# Side-chain requirements for a minibinder against a flavin reductase family protein

A site made of charged side chains, exposed backbone and scattered nonpolar patches poses a problem of compensation: polar groups that lose water on binding need new partners, while nonpolar surfaces need a close fit. Here the site belongs to a flavin reductase family protein from Eubacteriales, and the binder is a 90-residue minibinder. All structures and binding effects are computed estimates that remain to be confirmed by experiment.

Target sequence: MKAFDIQKLELNPFERLHKQWALLAAGEPGAFNMMTVSWGALGVIWEKPACTVYVRESRYTKEFIDNHECFSLNFLKDGNRSALNLLGSQSGRELDKMGASGLTPTFVDGCPSFEEAELVLVCKKIYSVPLPVENLLDKRLVDANYASGDPHVQYIGEIVAAYHS

Starting binder sequence: MSYDDFSDEELLQAIFNLARRIAGLDDAEVERLLGYMPAGDFSDVPDEADARRFVRLALRNRRRSRRSRREIARDLRRLRELVREYDRRR

Folding the sequences together gives this model.
């Protein structure tokens, strides 16, 4: 993995994130977790290059994101679709995610990542806020996403390092 | 309420989640029935067969619900609207 200037990022999130997904990871050696995500944003806020991710209150990975200063967003090389399916649909509480997925954990700047990643964004959390369901102005989105509750928390992290293969 | 601008995936997700609420199923019961937990925030949107299975469970289990008749009736009306829109596109 080679460090690069985030200002030179070329990525279409409507394809690369939404359709091809990524792994959100947080923790430390010996105690980390990850989950597949397709929702998020890349942009600028507070004059910082920033990554926004959304995590349901019930997700095990949320406990790791809440208790660590950094998280990573990991875009995997081709051929890892089944690992992404498993890591999005199964809880880390009840599954050895690394063994079951076949992914190889590594650490980049003290943040968990994966040898199978082709793009890694290391993010330092700068803001988090629950997304109350009542604030959805289009109430049909409640039926689609929150009929049984379990709202998301929004996390914004400054992209402090970017790596590509 | 109109759902004509929802994608097929959004319709199936709404059908499933509303049917699950009507049937009163918790996360463990859903995962046991499907082998996965559809959350809808990536590729785990339920397919048509799973969504229709849960519609049938909703209709069967509504008599066992602890929710008020008014809440169930409202949810059932919305569920019918979603299913009609999905079926209209077939």
């Amino acid at each position: 993995m080679k460090a690069f200037d985030i200002q030179k990022l070329e990525l279409n999130p409507f394809e690369r994130l939404h359709k091809q997904w990524a792994l959100l990871a947080a923790g430390e050696p010996g105690a980390f977790n990850m989950m597949t995500v397709s929702w998020g944003a890349l942009g600028v806020i507070w004059e910082k290059p920033a990554c926004t991710v959304y995590v349901r209150e019930s997700r095990y990975t949320k406990e790791f994101i809440d208790n660590h200063e950094c998280f990573s967003l990991n875009f995997l090389k081709d051929g890892n679709r089944s690992a992404l399916n498993l890591l999005g649909s199964q809880s880390g509480r009840e599954l050895d995610k690394m063994g079951a997925s076949g992914l190889t954990p590594t650490f980049v700047d003290g943040c968990p990542s994966f040898e199978e990643a082709e793009l890694v964004l290391v993010c330092k959390k700068i803001y988090s806020v629950p997304l109350p369901v009542e604030n959805l102005l289009d109430k049909r989105l409640v039926d689609a996403n929150y009929a049984s509750g379990d709202p998301h928390v929004q996390y914004i992290g400054e992209i402090v390092a970017a790596y590509h293969s | 309420m109109s759902y004509d601008d929802f994608s097929d995936e959004e319709l199936l997700q709404a059908i499933f989640n509303l049917a699950r609420r009507i049937a009163g199923l918790d996360d463990a019961e859903v995962e046991r029935l499907l082998g996965y937990m559809p959350a809808g925030d990536f590729s785990d949107v339920p397919d048509e067969a799973d969504a229709r299975r849960f519609v049938r469970l909703a209709l069967r289990n509504r008599r066992r619900s602890r929710r008020s008749r008014r809440e169930i009736a409202r949810d059932l009306r919305r569920l019918r609207e979603l299913v009609r829109e999905y079926d209209r596109r077939r």

Each design is compared with the parent sequence, meaning the best one up to that point. All substitutions are in the binder.

## 1. Phe42Gln

The loop substitution Phe42Gln is predicted to be neutral, and the parent sequence stands. Phenylalanine lies against target Trp21, Thr36, Val37, Ser38 and Gly88. Glutamine keeps only the Thr36 and Val37 contacts but hydrogen-bonds to target Arg59, which may offset the lost packing.

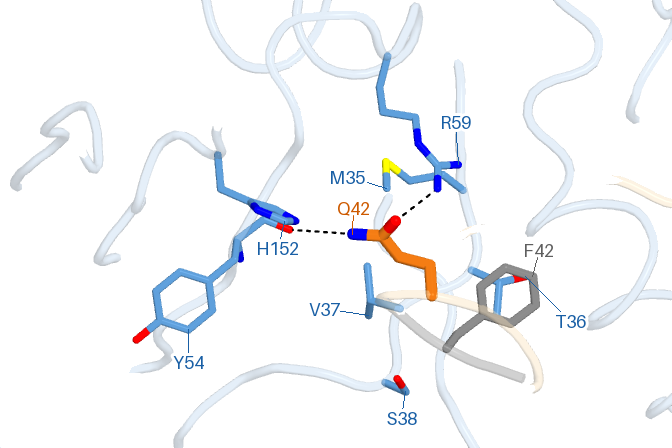
Phe42Gln near target Thr36, Val37 and Arg59, with the old side chain in gray, the new one in orange and target residues in blue. Here and below, any dashes link polar atoms that lie close in one sampled model; the discussion ignores those that don't recur across predictions.

## 2. Tyr3Asn and Gly40Leu

Predicted affinity decreases sharply with the loop substitutions Tyr3Asn and Gly40Leu. In the parent sequence, Tyr3 rests against target Arg140 and Gly40 grazes target Trp39. The variant cannot be placed reliably on the target. Loss of the aromatic ring or of glycine's backbone freedom could be responsible.

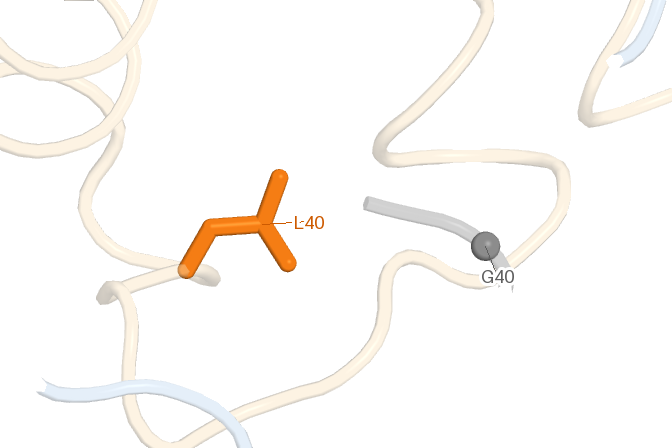
Gly40Leu, overlaid on the parent's pose, with no target residue near enough to draw.

## 3. Asp5Ala and Ala39Pro

Together, Asp5Ala and Ala39Pro give a large predicted loss. Both original residues lie in loops, where Asp5 forms a salt bridge with target Arg140 and the Ala39 backbone hydrogen-bonds to target Arg56. Alanine removes the charge and proline restricts the backbone. Either could matter, and the variant's binding geometry is uncertain.

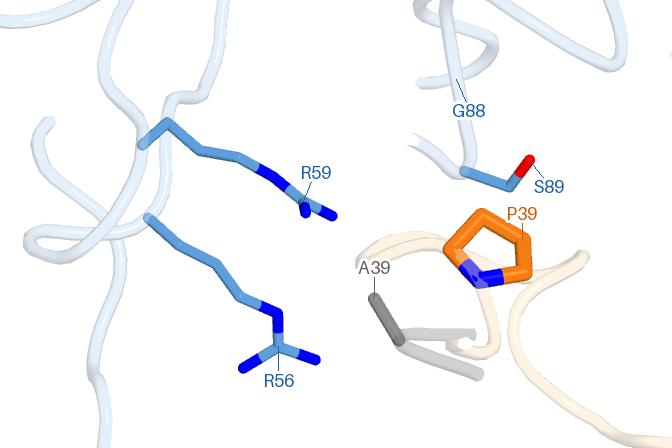
Ala39Pro, overlaid on the parent's pose, with target Arg56, Arg59, Gly88 and Ser89.

## 4. Arg21Ala and Arg80Leu

Combining Arg21Ala in helix 1 with Arg80Leu in helix 4 is predicted to be deleterious. Arg21 lies against target Ala147 and hydrogen-bonds to its backbone, whereas Arg80 has no persistent target contact. Shortening Arg21 is thus the more obvious explanation, but it is not tested alone and no dependable complex emerges.

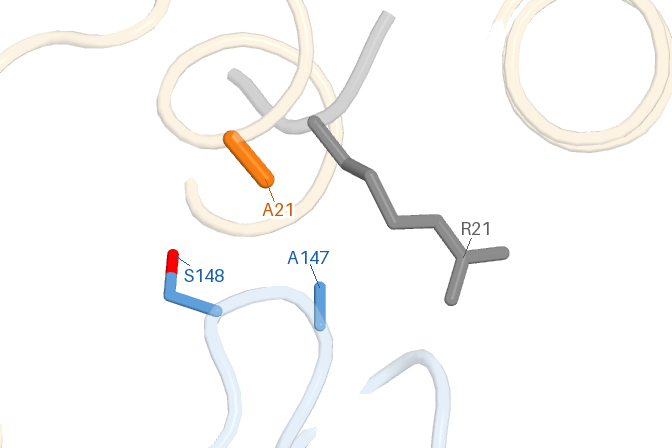
Arg21Ala beside target Ala147 and Ser148.

## 5. Arg20Met and Ser43Glu

A predicted loss follows from Arg20Met in helix 1 together with Ser43Glu in a loop. Arg20 only brushes target Ser148, while Ser43 sits against target Trp21. A larger, charged residue may be poorly suited beside that indole ring, although the variant's placement is unresolved and Arg20Met may contribute.

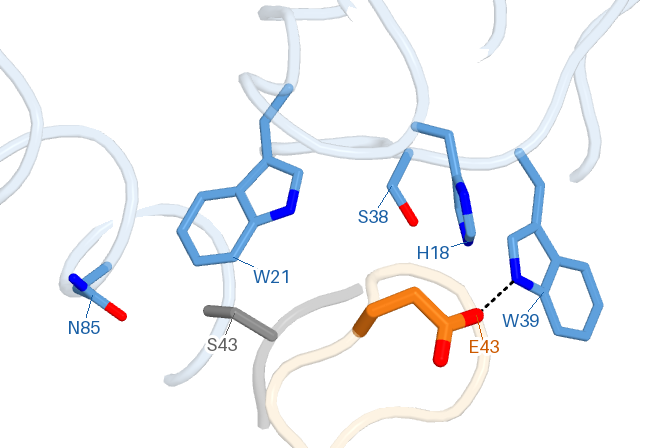
Ser43Glu with target His18, Trp21, Ser38, Trp39 and Asn85.

## 6. Phe42His

Phe42His leaves predicted affinity essentially unchanged and is not retained. Histidine preserves the packing against target Trp21, Thr36, Val37, Ser38 and Gly88. Target Trp21 also gains a hydrogen bond with binder Ser43 and a contact with binder Asp44. A more polar flat ring apparently fills this space about as well as a phenyl ring.

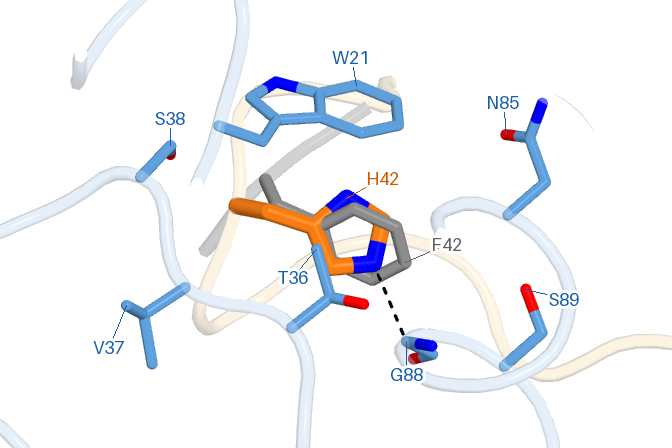
Phe42His among target Trp21, Thr36, Val37, Ser38 and Gly88.

## 7. Ser43Gly

Predicted affinity increases with Ser43Gly. Serine's packing against target Trp21 gives way to glancing contacts with Trp21 and Ser38, and the backbone of binder Phe42 now hydrogen-bonds to Trp21. Binder Gln13 loses its hydrogen bond to target Asn145, and binder Asp41 its salt bridge to target Arg59. Removing the side chain may let the loop settle more favorably beside the indole despite these losses. Gly43 enters the parent sequence.

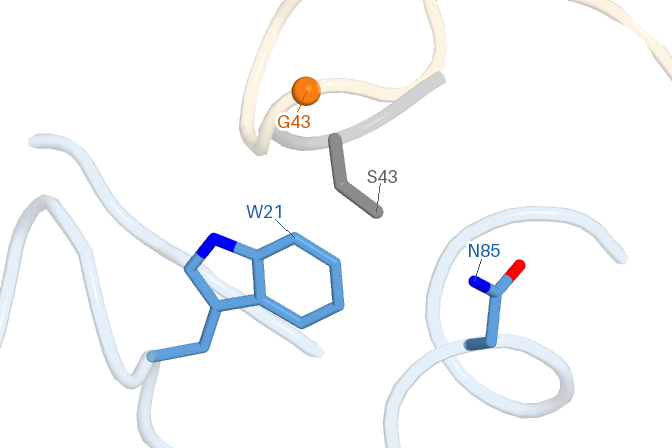
Ser43Gly beside target Trp21 and Asn85.

## 8. Phe42Tyr

Phe42Tyr brings no appreciable predicted change, so the parent sequence keeps phenylalanine. Both rings contact target Trp21, Thr36, Val37, Gly88 and Ser89. Tyrosine adds hydrogen bonds to the backbone of target Asn85 and Ser89, but its own backbone no longer bonds to Trp21. These changes, with the cost of desolvating a hydroxyl, may roughly cancel.

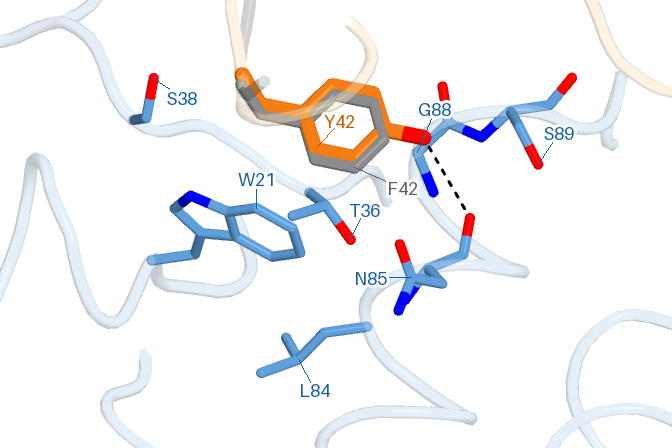
Phe42Tyr with target Trp21, Thr36, Asn85, Gly88 and Ser89.

## 9. Asp41Ser

In the same loop, Asp41Ser decreases predicted affinity. Aspartate forms a salt bridge with target Arg56 and both touches and hydrogen-bonds to target His152. Serine keeps the backbone hydrogen bond to target Ser38 and meets Trp39, but engages neither Arg56 nor His152.

Nearby, binder Ala39 loses its bond to Arg56, and Phe42 loses its bond to target Trp21 and its contact with Ser89. The carboxylate therefore seems to anchor the surrounding loop at a basic part of the site.

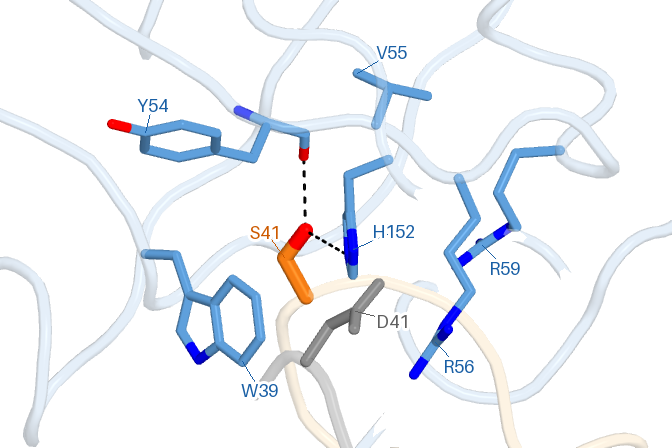
Asp41Ser near target Trp39, Arg56, Arg59 and His152.

## 10. Asn17Val

Asn17Val, in helix 1, is predicted to be strongly deleterious. The asparagine amide hydrogen-bonds to the backbone of target Ala144, which valine's side chain cannot do. The variant has no well-defined bound arrangement, but loss of this bond is a plausible cause.

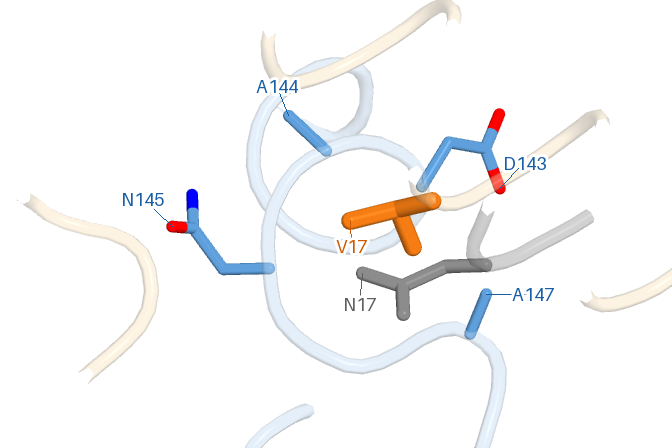
Asn17Val facing target Asp143, Ala144, Asn145 and Ala147.

## 11. Tyr3Thr and Ala39Gly

With Tyr3Thr and Ala39Gly, predicted affinity decreases substantially. In the parent sequence, Tyr3 lies against target Arg140 and hydrogen-bonds to Asp143, while the Ala39 backbone bonds to target Arg56. Threonine lacks tyrosine's reach, and glycine may loosen the loop. The variant's position is uncertain, and the two effects cannot be separated.

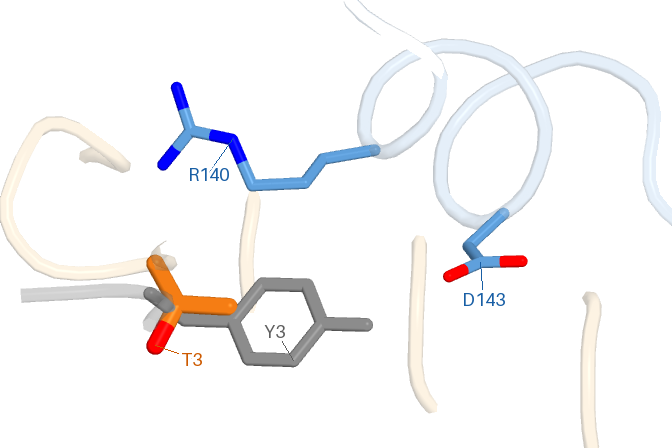
Tyr3Thr, overlaid on the parent's pose, with target Arg140 and Asp143.

## 12. Met37Val

The loop substitution Met37Val gives a large predicted gain. Both residues make only marginal contact with target Ser89, so the contacts do not explain the result. One possibility is that the shorter, β-branched valine favors a loop shape suited to binding. Val37 joins Gly43 in the parent sequence.

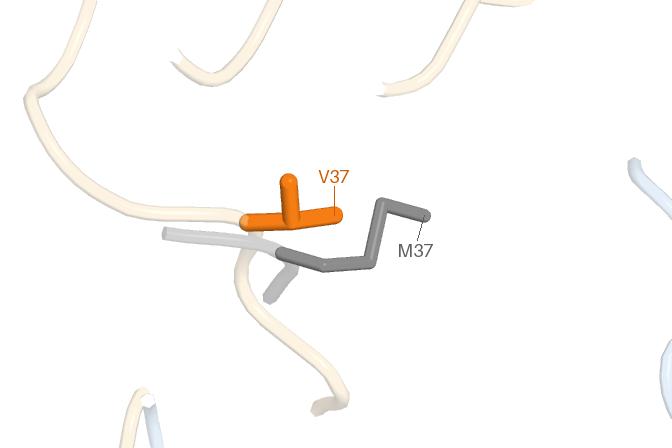
Met37Val, with no target residue within drawing distance.

## 13. Phe6Leu and Phe42Gln

Pairing Phe6Leu with Phe42Gln produces a large predicted loss. In the N-terminal loop, Phe6 rests against target Arg140, which leucine scarcely reaches. Gln42 gives up target Trp21, Ser38 and Ser89, contacts Met35, Thr36, Arg59 and Gly88, and hydrogen-bonds to Arg59 and the Thr36 backbone. Binder Asp41 gains a backbone-to-backbone bond with target Ser38.

The neutral result of design 1 points toward Phe6Leu as the cause, although that design had a different parent sequence.

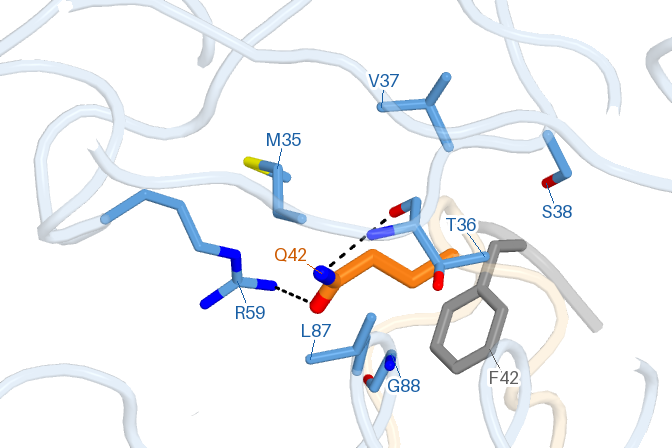
Phe42Gln among target Met35, Thr36, Arg59 and Gly88.

## 14. Asn17Arg

Predicted affinity decreases steeply with Asn17Arg. Arginine touches target Asn145 but loses the hydrogen bond to the Ala144 backbone and brings a positive charge close to target Arg56. Valine also gives a large predicted loss here, suggesting that the short amide's bond matters and that repulsion is an added cost.

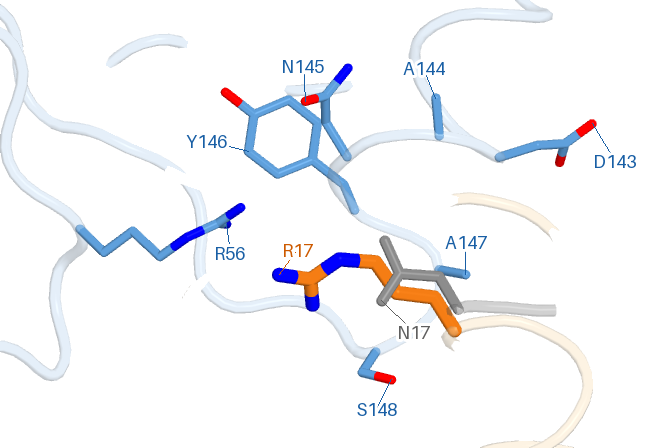
Asn17Arg near target Arg56, Ala144 and Asn145.

## 15. Phe42Asn

Phe42Asn is predicted to be deleterious. Asparagine touches target Gly88 and bonds to its backbone, but gives up the packing against Trp21, Thr36, Ser38 and Ser89. A new salt bridge from binder Glu9 to target Lys19 and backbone bonds from binder Gly40 and Asp41 to Ser38 do not compensate. Asparagine may be too small to fill the space as a ring does, and too short to reach target Arg59 as glutamine does.

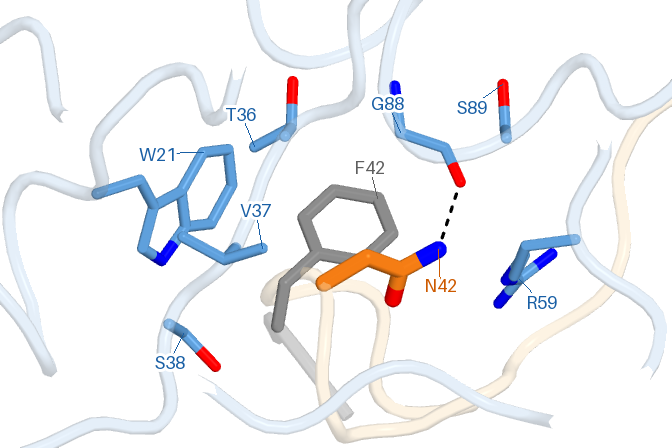
Phe42Asn with target Trp21, Thr36, Ser38, Arg59 and Gly88.

## 16. Tyr3Pro

A large predicted loss accompanies Tyr3Pro. Proline removes the aromatic face that lies against target Arg140 and constrains the N-terminal loop. Either could disturb this end of the interface, though the modelled complex is too uncertain to show how.

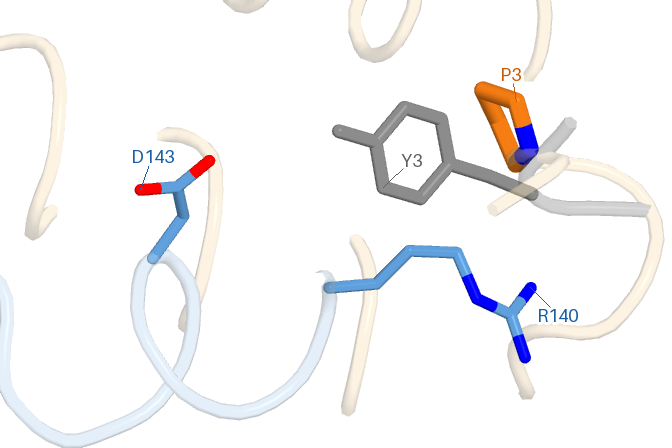
Tyr3Pro, overlaid on the parent's pose, beside target Arg140 and Asp143.

## 17. Tyr3His

Tyr3His greatly decreases predicted affinity. Histidine still lies against target Arg140, and binder Phe6 gains a contact with target Leu141, so the contacts offer no clear explanation. Taken with the other substitutions here, the result suggests a need for tyrosine's larger ring or its hydroxyl, which reaches target Asp143 in some models.

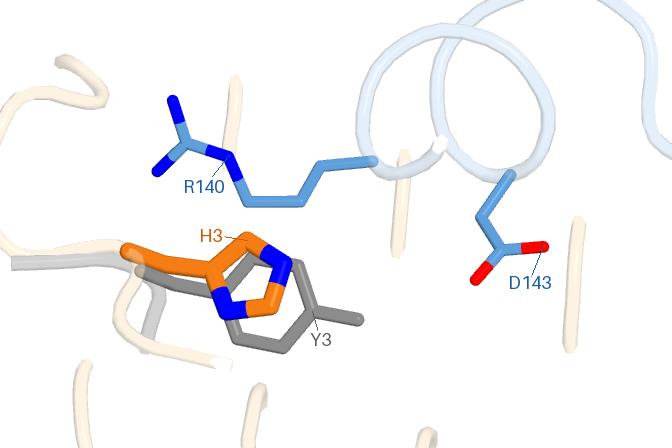
Tyr3His beside target Arg140 and Asp143.

## 18. Phe42Gln and Asp44Met

The combination of Phe42Gln and Asp44Met is predicted to be beneficial, and both are retained. Gln42 contacts target Met35, Thr36 and Gly88 and hydrogen-bonds to Arg59 and the Thr36 backbone. Whereas Asp44 has no persistent partner on the target, Met44 lies against Trp21, Asn85, Gly88 and Ser89. Binder Gly40 gains a backbone bond to target Ser38, and Asp41 pairs with the backbone of Ser38 and Trp39, while Ala39 loses its bond to target Arg56.

The flexible, nonpolar methionine appears to cover surface that phenylalanine vacates, leaving glutamine to supply polar contacts. Asp44Met is not tested alone, so the predicted gain belongs to the pair.

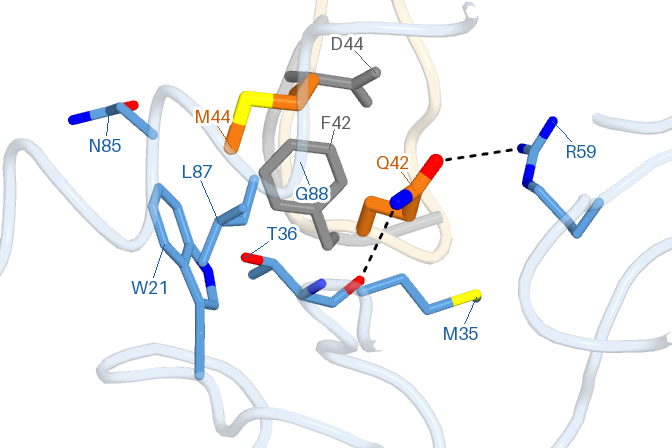
Phe42Gln and Asp44Met with target Trp21, Met35, Thr36, Arg59, Asn85 and Gly88.

## The resulting binder

Design 18 ranks best overall. It carries Met37Val, Phe42Gln, Ser43Gly and Asp44Met, with a large predicted gain over the start and a confidently modelled interface.

Final binder sequence: MSYDDFSDEELLQAIFNLARRIAGLDDAEVERLLGYVPAGDQGMVPDEADARRFVRLALRNRRRSRRSRREIARDLRRLRELVREYDRRR

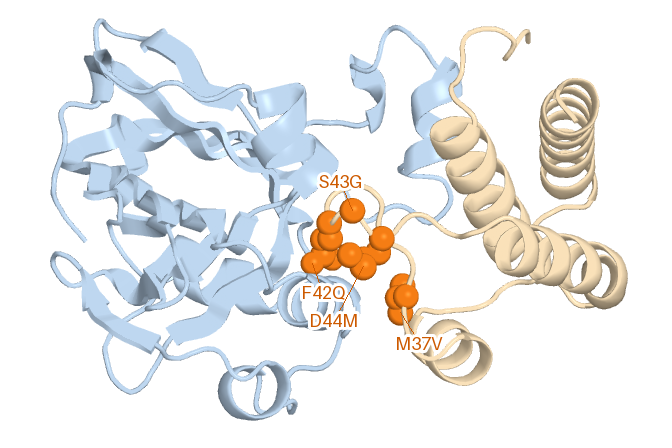
The whole final complex, with the target in pale blue, the binder in pale orange and side chains that differ from the start as orange spheres.

## What this target wants from a binder

Around target Arg140, the predictions favor tyrosine at binder position 3 and, less certainly, phenylalanine at 6 and aspartate at 5, which are changed only in pairs. In helix 1, they favor asparagine at 17 to meet the backbone of target Ala144, and probably arginine at 21 to reach Ala147.

In the binder loop spanning positions 37 to 44, the predictions favor valine at 37, whose backbone pairs with target Ser89 in the final model, a carboxylate at 41 facing target Arg56, Arg59 and His152, and glycine at 43. Position 42 accepts an aromatic ring or glutamine. The best predicted arrangement combines glutamine there with methionine at 44 against target Trp21.

The predictions disfavor smaller residues at 3, valine or arginine at 17, removal of the charge at 41 and the short asparagine at 42. Replacing Ala39 or Gly40, or placing glutamate at 43, also warrants caution, although those predicted losses come only from paired substitutions.